The target is a Caudovirales tail fiber assembly protein from Providencia, or possibly one domain of it. The site was a helical stretch, acidic at one end and more hydrophobic along its middle, together with the loop that ends the chain. The binder was an antibody Fv. All structures here came from computation, and every gain or loss in binding was a prediction, with no measurement behind it.

Target sequence: MNYFKHKESGKVFAYDDDQLELAGDNTDLVPMTKKEIEIHLNPPVSKEQHIAEAEQKKQFLLDEAERHIAILERKVRLEMATDDEKDLLTAWEIYSVKTADADTSKAPDIDWGVKPE

Starting design: VH: DVQLQESGPSLVKPSQTLSLTCSVTGDSVRIPGSSWIRKFPGNRLEYMGYVLSDGDTDYNPSLKSRISITRDTSKNQYYLDLNSVTTEDTATYYCANTLFKYWGQGTLVTVSA VL: DIVLTQSPATLSVTPGNSVSLSCRASQSVLLFLHWYQQKSHESPRLLIKFGKKLVSGIPSRFSGSGSGTDFTLSINSVETEDFGMYFCQQLLSNPITFGGGTKLEIK

Folding the sequences together gives this model.
Amino acid sequence: MNYFKHKESGKVFAYDDDQLELAGDNTDLVPMTKKEIEIHLNPPVSKEQHIAEAEQKKQFLLDEAERHIAILERKVRLEMATDDEKDLLTAWEIYSVKTADADTSKAPDIDWGVKPE
Amino acid sequence: DVQLQESGPSLVKPSQTLSLTCSVTGDSVRIPGSSWIRKFPGNRLEYMGYVLSDGDTDYNPSLKSRISITRDTSKNQYYLDLNSVTTEDTATYYCANTLFKYWGQGTLVTVSA
Amino acid sequence: DIVLTQSPATLSVTPGNSVSLSCRASQSVLLFLHWYQQKSHESPRLLIKFGKKLVSGIPSRFSGSGSGTDFTLSINSVETEDFGMYFCQQLLSNPITFGGGTKLEIK
């Protein structure tokens, strides 16, 4: 597969080896560099896709935090929690607040914080 | 109670890999993970990274190209490998749990030719 | 990285007097800030967790206050065993960071 771009529009054209004469007939086409071909085949992730991925991650992290909080809160209410479990509950609660407050419009530059264990 | 103890060489040559072990013992021997911290001459503390009980790791970005933290849950041990050390890696190395409540005694590692 | 700025760097005090140590974060750490004491040749000792919660076994002359970006460790009626280094630590954002420390020394 041989890649060319239109010198004015930047539109990309791909020709099989047996079709190369068609590229040569069009004087507005220039050969793409190896770097340009790589970018064309592997385009950068869009801002919109970064935001969508961040929204999905935010929801996943919030759901995970809520599962931990629910069990730990129950242990505390039943007076079964150790001091370490009370500390872990506090850590998950703080993490949940940080995650809920994350601004996904700043994706991909989002600080998701340190997940408690 | 839970005890953590660092072990490994006290002297490492530049360009080599620094390898340390954190051993966890005590009545409640299962902790949810381990963190590594180092203290440089001059009292500066630096968080290096952690490994969780499920194997998830997180590393200080300043060390990410050189650091590996692993675990062996059957032995209650956690391992620190720091590659390509220089004299600037001379420090006292501590392991701790992930909420930094339980700390080892620390081990001084000197990087010298 | 969240920078924790501790002040003063050195604090000289006569035993029996009270002191306050400051830790300021470059951005909010909510309540996820811990205070440690470290004496020569010892591991850090956790004093205060989550900004203000006194650790079991720590003398009640130690207390913590603050939230967000401004935190204070107070020692009421300093005793001779209290001299040493004090560090704050934030655990909210990666990387976890420590303050530069305050040295508490005898006047």

Binder residues carry H: for the heavy chain or L: for the light chain, and residues without a prefix belong to the target. Numbering runs sequentially along each chain and follows no antibody scheme.

In the starting model, the light chain covered the helix from D87 to K98 and reached D111 and V114 in the loop. The heavy chain met the acidic pair D83 and D84 on one side and the terminal E117 on the other. Each round mutated the best design so far and was compared with it.

## Round 1: L:L30

L:L30→F, in CDR-L1, ranked far lower. The leucine had rested against I94, V97 and K98, where its branched hydrocarbon suited the nonpolar surface. With phenylalanine, no reliable binding arrangement emerged. The new residue was still hydrophobic, so its larger, rigid ring may have been the wrong shape. The leucine stayed.

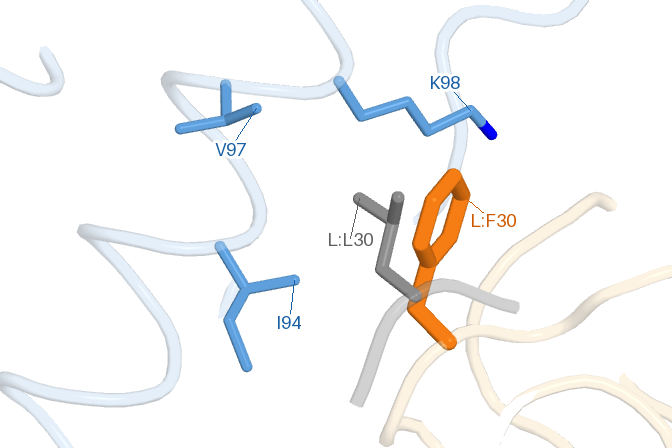
L:L30→F beside I94, V97 and K98, with the old side chain in gray, the new one in orange and target residues in blue. The close-ups each come from a single predicted structure, whose polar contacts are dashed; the description keeps to bonds found in a majority of the models.

## Round 2: L:L30

L:L30→K also gave a much poorer predicted binder, and the complex could not be modelled with confidence. Lysine brought a positive charge to a position that had faced I94, V97 and the already positive K98. Lost hydrophobic packing and charge repulsion were both plausible causes, and the mutation was dropped.

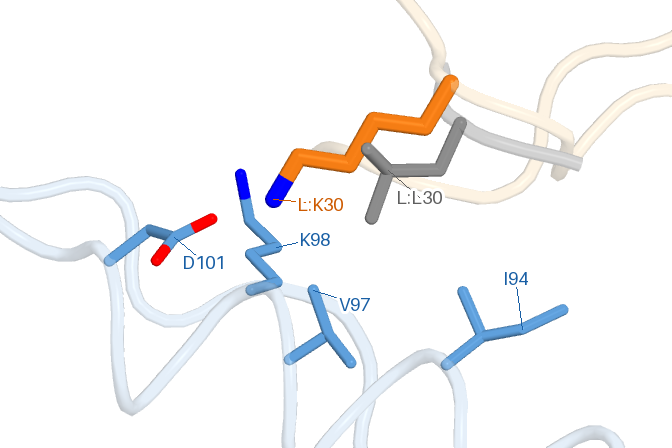
L:L30→K, laid onto the earlier pose, near I94, V97, K98 and D101.

## Round 3: L:F50 and L:S93

Together, L:F50→W and L:S93→D scored far below the starting design. L:F50, in CDR-L2, had lain across D87, T90, A91 and I94, while L:S93, in CDR-L3, had hydrogen-bonded to K98 and D111. The variant had no dependable pose. Tryptophan may have crowded the helix, or aspartate may have repelled D111, but the pair could not be separated. Neither was kept.

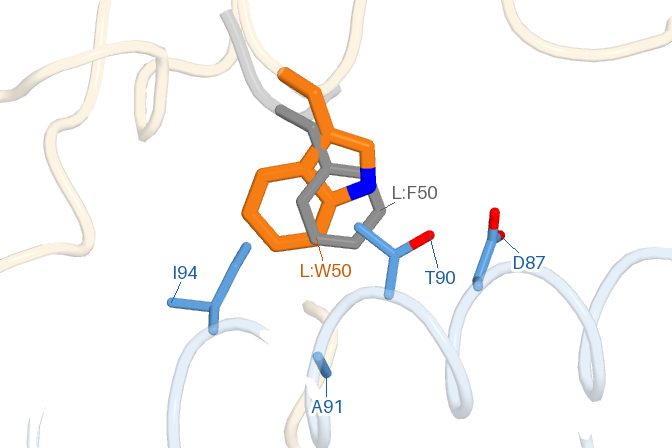
L:F50→W with D87, T90, A91 and I94.

## Round 4: Both chains

The combination H:P32→I, H:K101→R, L:F50→Y and L:L91→K was computed to be strongly unfavorable. H:P32 had sat against E117, H:K101 had formed salt bridges with D83 and D84, L:F50 had covered the helix, and L:L91 had grazed V114.

Arginine preserved the charge and tyrosine the ring, yet the binder's placement became uncertain. A new hydroxyl against the helix or a charge near V114 could have been costly, though no single cause could be identified. The set was discarded.

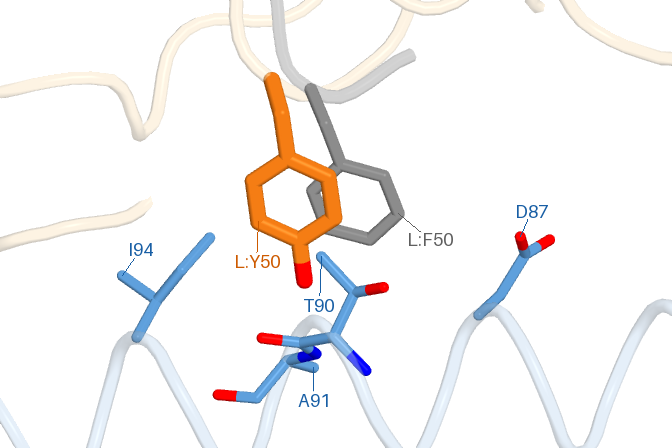
L:F50→Y, superimposed on the earlier pose, with D87, T90, A91 and I94.

## Round 5: L:F50 and L:N94

With L:F50→L and L:N94→D, predicted binding was sharply reduced. Leucine offered less surface than the ring that had spanned D87 to I94. L:N94 had only skimmed D111, G113 and V114, but aspartate there put a negative charge near D111. Either might explain why no convincing complex was found, and the starting design remained the best so far.

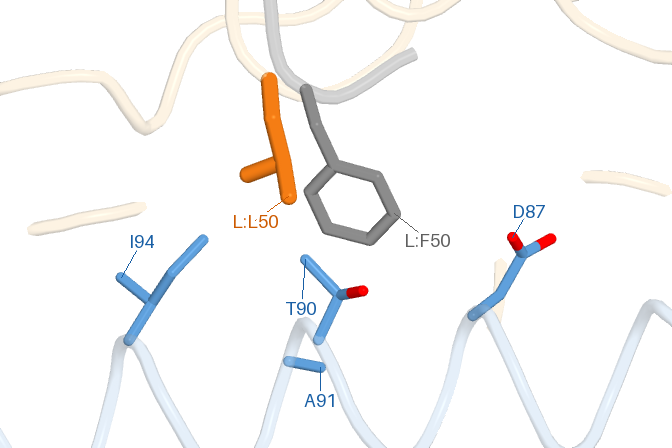
L:F50→L, placed on the earlier pose, against D87, T90, A91 and I94.

## Round 6: H:K101

H:K101→D, in CDR-H3, ranked far below the starting design and was rejected. The lysine had paired with D83 and D84, and its replacement left the binder without a trustworthy pose. Reversing the charge probably turned attraction into repulsion at this acidic end of the site.

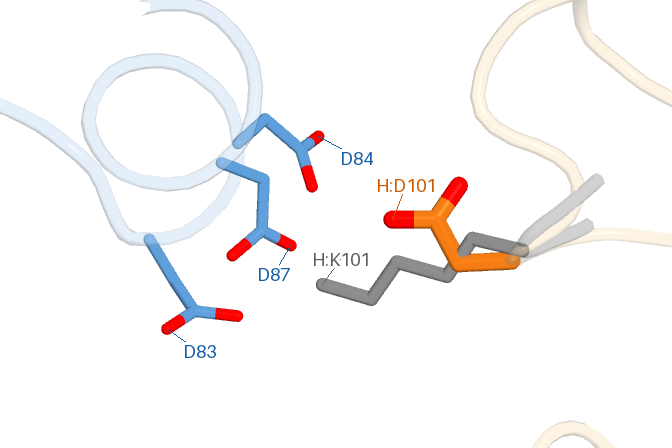
H:K101→D, overlaid on the earlier pose, facing D83, D84 and D87.

## Round 7: H:T98

H:T98→R, also in CDR-H3, improved predicted binding. The threonine had made only a glancing contact with E117. The much longer arginine reached D84, lay against it and formed a salt bridge, while H:Y102 lost its hydrogen bond to that aspartate. Trading a neutral partner of D84 for a charged one probably accounted for the gain. This variant became the best design so far.

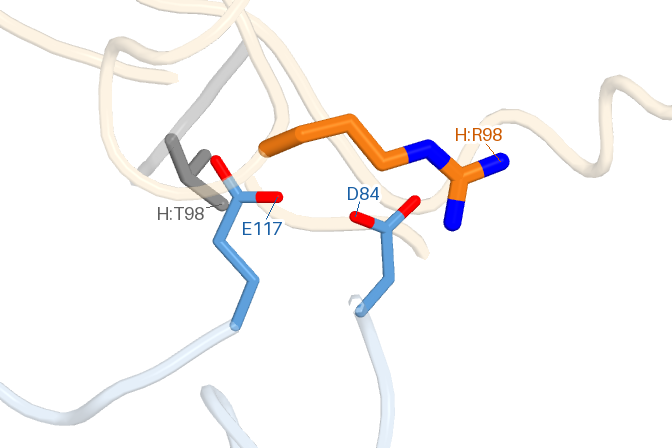
H:T98→R with D84 and E117, the old binder laid onto the new pose.

## Round 8: Both chains

H:K101→R, L:Q27→K, L:K49→W and L:F50→K together made a far poorer predicted binder. L:K49, a framework residue, had formed salt bridges with D83 and D87, and tryptophan could not replace them. Next door, lysine removed the ring that covered the helix. H:K101 kept its charge as arginine, and L:Q27 had scarcely met D111.

The changes at L:K49 and L:F50 were the likelier culprits, but with no credible pose that remained an inference. None of the mutations was carried forward.

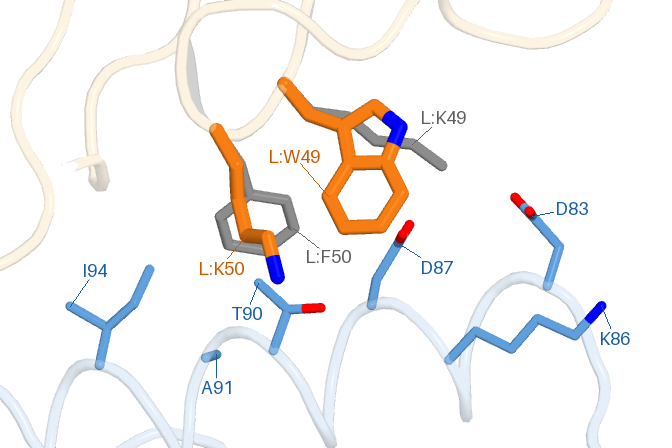
L:F50→K and L:K49→W, set on the earlier pose, with D83, K86, D87, T90, A91 and I94.

## Round 9: H:G33 and L:K52

The pair H:G33→K and L:K52→N scored above the best design so far. In that design, H:G33 in CDR-H1 had only brushed E117. The lysine lay along E117 and hydrogen-bonded to the backbone of K115, bringing a long, positive side chain to the acidic end of the target chain.

L:K52 had no lasting target contact before or after its mutation. The contacts therefore pointed to H:K33, although it was not tested alone. Both mutations were kept.

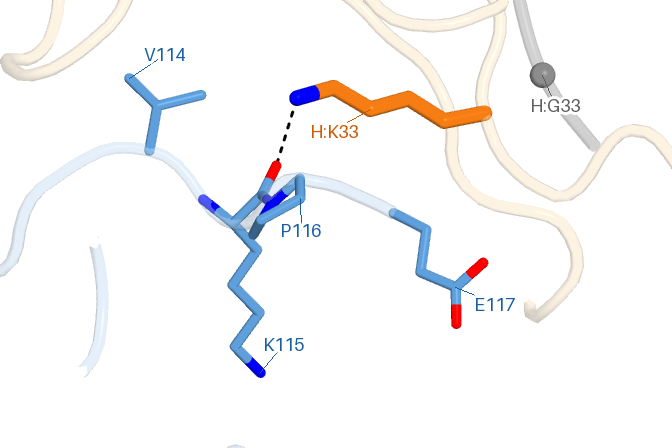
H:G33→K beside V114, K115, P116 and E117.

## Round 10: L:V55 and L:L92

L:V55→S with L:L92→V left predicted binding essentially unchanged. Neither valine nor serine at L:55 engaged the target. At L:92, valine preserved both the packing against K98 and the backbone-to-backbone hydrogen bond with V114. A shorter hydrophobic side chain apparently sufficed, and the backbone bond did not need leucine. With no gain, the pair was not adopted.

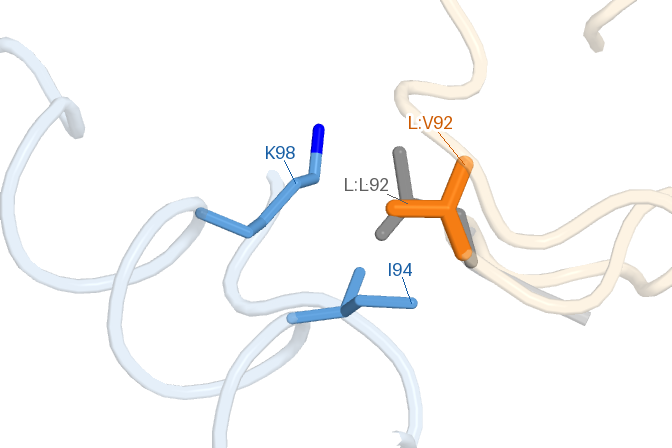
L:L92→V next to I94 and K98.

## Round 11: Both chains

H:P32→G, H:L52→N, L:F32→S and L:N94→L were computed to be favorable as a group. The first three loosened contacts: H:G32 and H:N52 only grazed E117, and L:S32 just reached I94, where phenylalanine had pressed against A91 and I94.

L:N94 had by then been hydrogen-bonding to the G113 backbone and touching V114. Leucine instead nestled against both G113 and V114, and its own backbone hydrogen-bonded to D111. H:K33 gained packing with V114 and a salt bridge to E117, and H:S53 gained a hydrogen bond to E117. Meanwhile, H:R98 lost its salt bridge with D84, and H:L99 lost its packing with D87 and A91.

A closer fit to the terminal loop seemed to outweigh the losses on the helix, though no one mutation could take the credit. All four entered the best design so far.

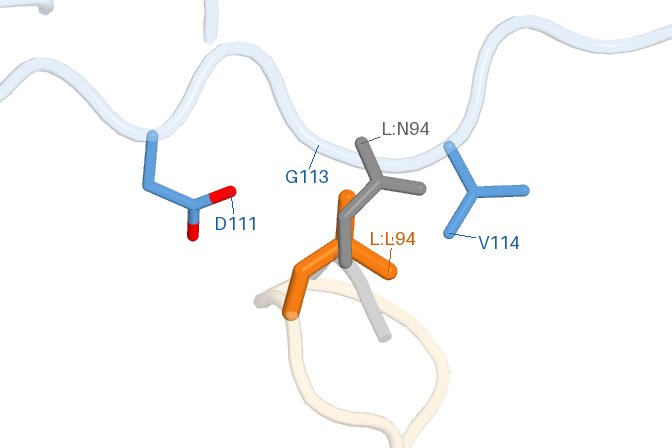
L:N94→L with D111, G113 and V114.

## Round 12: H:V29

H:V29→S, in CDR-H1, ranked about level with the best design so far and was not retained. Neither side chain made a steady contact with the target. The salt bridge between H:R98 and D84 reappeared without a matching gain, which suggested that it counted for little in this design.

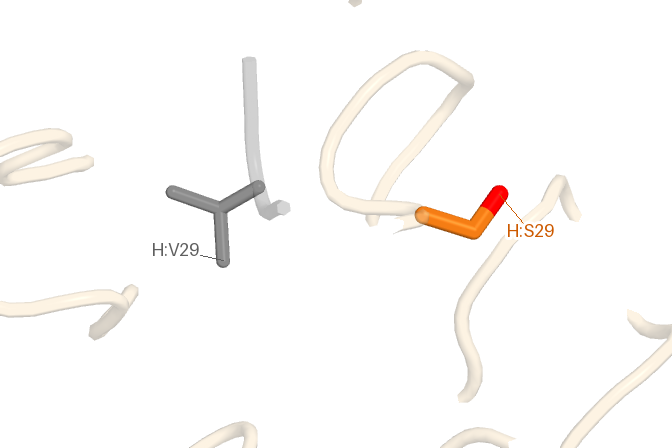
H:V29→S, the old binder laid onto the new pose, with no target residue close enough to draw.

## Round 13: H:K101

Predicted binding was reduced by H:K101→L. The lysine had formed a salt bridge with D84, whereas leucine made no stable target contact. H:K33 also lost its packing against E117. The drop was milder than with aspartate in round 6, although the parent designs differed. That fitted the idea that removing an attraction costs less than replacing it with a repulsion. The lysine stayed.

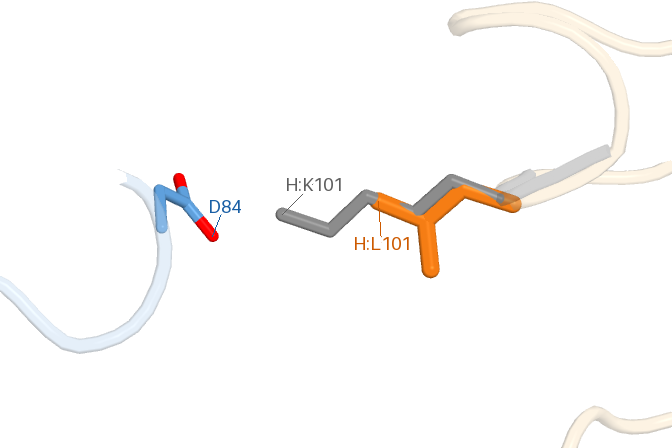
H:K101→L near D84.

## Round 14: L:S32 and L:L92

L:S32→A and L:L92→V were computed to be roughly neutral together. Alanine settled against I94, which serine had only skimmed, and valine again maintained the contact with K98. Small residues seemed adequate at L:32, and the extra packing brought no evident benefit. The best design so far was left as it was.

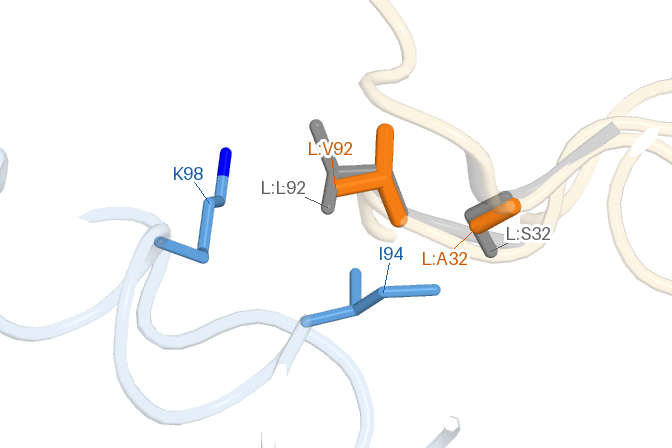
L:L92→V and L:S32→A with I94 and K98.

## Round 15: Both chains

H:Y50→K, L:L31→W, L:S32→D and L:I96→A scored far below the best design so far. L:I96 had leaned on V114 and H:Y50 had touched it lightly, but neither replacement held on to the target. L:W31 was as marginal a neighbor of I94 as leucine had been, while L:D32 pressed a charge against that nonpolar residue.

L:L94 also lost its backbone hydrogen bond to D111 and its packing with G113. New contacts from L:L91 to V114 and from the H:K33 backbone to E117 did not compensate. A weakened hold on the loop and a charge against I94 were both reasonable explanations, and the variant was set aside.

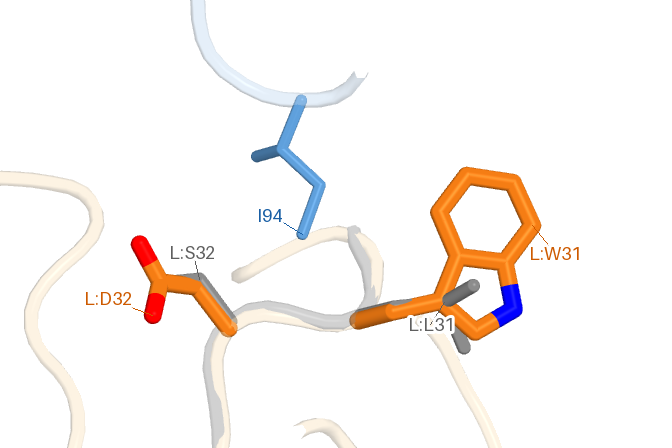
L:S32→D and L:L31→W beside I94.

## Round 16: The light chain

L:L30→T, L:K53→Q, L:L92→R and L:L94→G gave a much poorer predicted binder. L:L30 had covered I94 and V97, L:K53 had hydrogen-bonded to T90, L:L92 had rested on K98, and L:L94 had fitted against G113 and V114. Threonine and glycine took away hydrophobic surface, and arginine put a like charge beside K98. The modelled pose was too uncertain to show which mattered most, and none was kept.

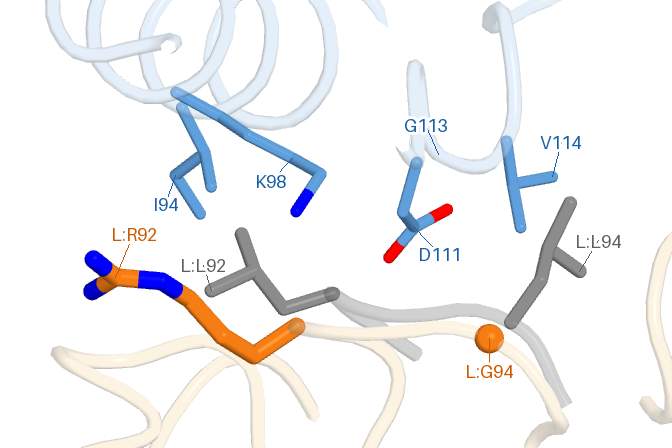
L:L92→R and L:L94→G, laid onto the earlier pose, with I94, K98, D111, G113 and V114.

## Round 17: Both chains

With H:K33→A, H:S34→G, H:R98→G and L:V55→S, predicted binding was about the same. Alanine gave up the lysine's contacts with V114, K115 and E117, making only a backbone hydrogen bond to E117. H:R98 had no steady contact in the parent design, and glycine there just grazed E117. H:34 and L:55 stayed clear of the target.

Elsewhere, H:L99 gained packing with D87 and L88, and H:Y102 regained its hydrogen bond to D84. L:L30 lost V97, and L:L94 lost its bond to D111. The gains on the helix may have offset the losses, so neither H:K33 nor H:R98 was indispensable in this combination. The variant was not taken forward.

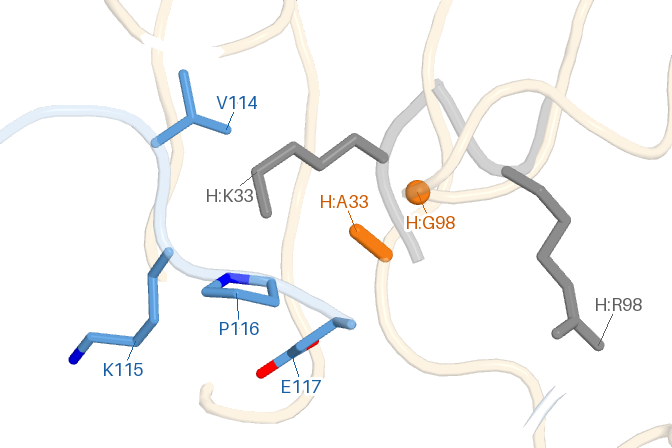
H:K33→A and H:R98→G with V114, K115, P116 and E117.

## Round 18: H:N52 and L:L92

H:N52→Y with L:L92→E ranked far lower and was discarded. Glutamate kept the leucine's packing against K98 and added a salt bridge. Tyrosine made only faint contact with K115, P116 and E117, where asparagine had brushed E117 alone.

The H:K33 backbone gained a hydrogen bond to E117, but H:K33 lost V114, H:S53 lost its bond to E117, and L:L30 lost V97. The bulky tyrosine may have disturbed the loop, or the glutamate may have been costly to shield from water. Either way, a new salt bridge did not guarantee better predicted binding.

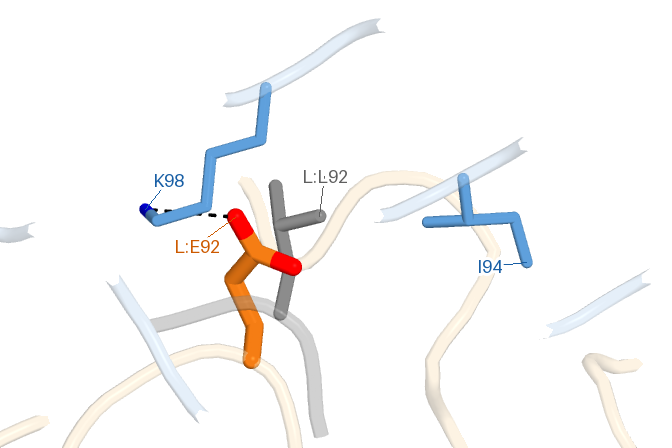
L:L92→E beside I94 and K98.

## What the target wants

The overall best was the design from round 11, which ranked far above the start and had a confidently modelled interface. It carried H:P32→G, H:G33→K, H:L52→N, H:T98→R, L:F32→S, L:K52→N and L:N94→L.

Final design: VH: DVQLQESGPSLVKPSQTLSLTCSVTGDSVRIGKSSWIRKFPGNRLEYMGYVNSDGDTDYNPSLKSRISITRDTSKNQYYLDLNSVTTEDTATYYCANRLFKYWGQGTLVTVSA VL: DIVLTQSPATLSVTPGNSVSLSCRASQSVLLSLHWYQQKSHESPRLLIKFGNKLVSGIPSRFSGSGSGTDFTLSINSVETEDFGMYFCQQLLSLPITFGGGTKLEIK

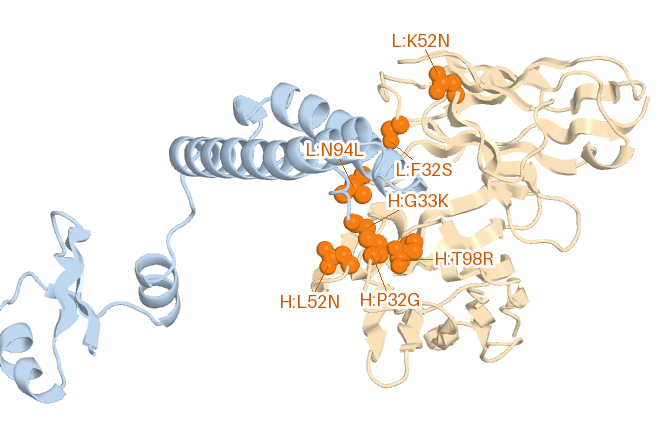
The whole final complex, with the target in pale blue, the binder in pale orange and the side chains that differ from the start as orange spheres.

Along the middle of the helix, the predictions favored hydrophobic side chains of fitting shape. Leucine at L:30 covered I94 and V97, and phenylalanine at L:50 spanned D87 to I94. Every replacement of either fared badly, although L:F50 was never mutated alone. Leucine or valine served at L:92 against K98, and serine or alanine at L:32.

At the acidic end, the predictions favored positive charge, most clearly H:K101 opposite D84, with L:K49 pairing with D87 and L:K53 hydrogen-bonding to T90 nearby. H:R98 helped when introduced, but its salt bridge did not persist.

On the terminal loop, the favored design set the nonpolar L:L94 and L:I96 against V114 and bridged K98 and D111 with the hydroxyl of L:S93. It held E117 with H:K33 and H:S53, though the lysine could be given up alongside other changes.

The predictions argued against an aromatic or charged residue at L:30 and against losing the positive charge at H:101. More tentatively, since these came only in combinations, they disfavored charges at L:32 and L:92, acidic residues near D111, and stripping away the hydrophobic side chains around V114.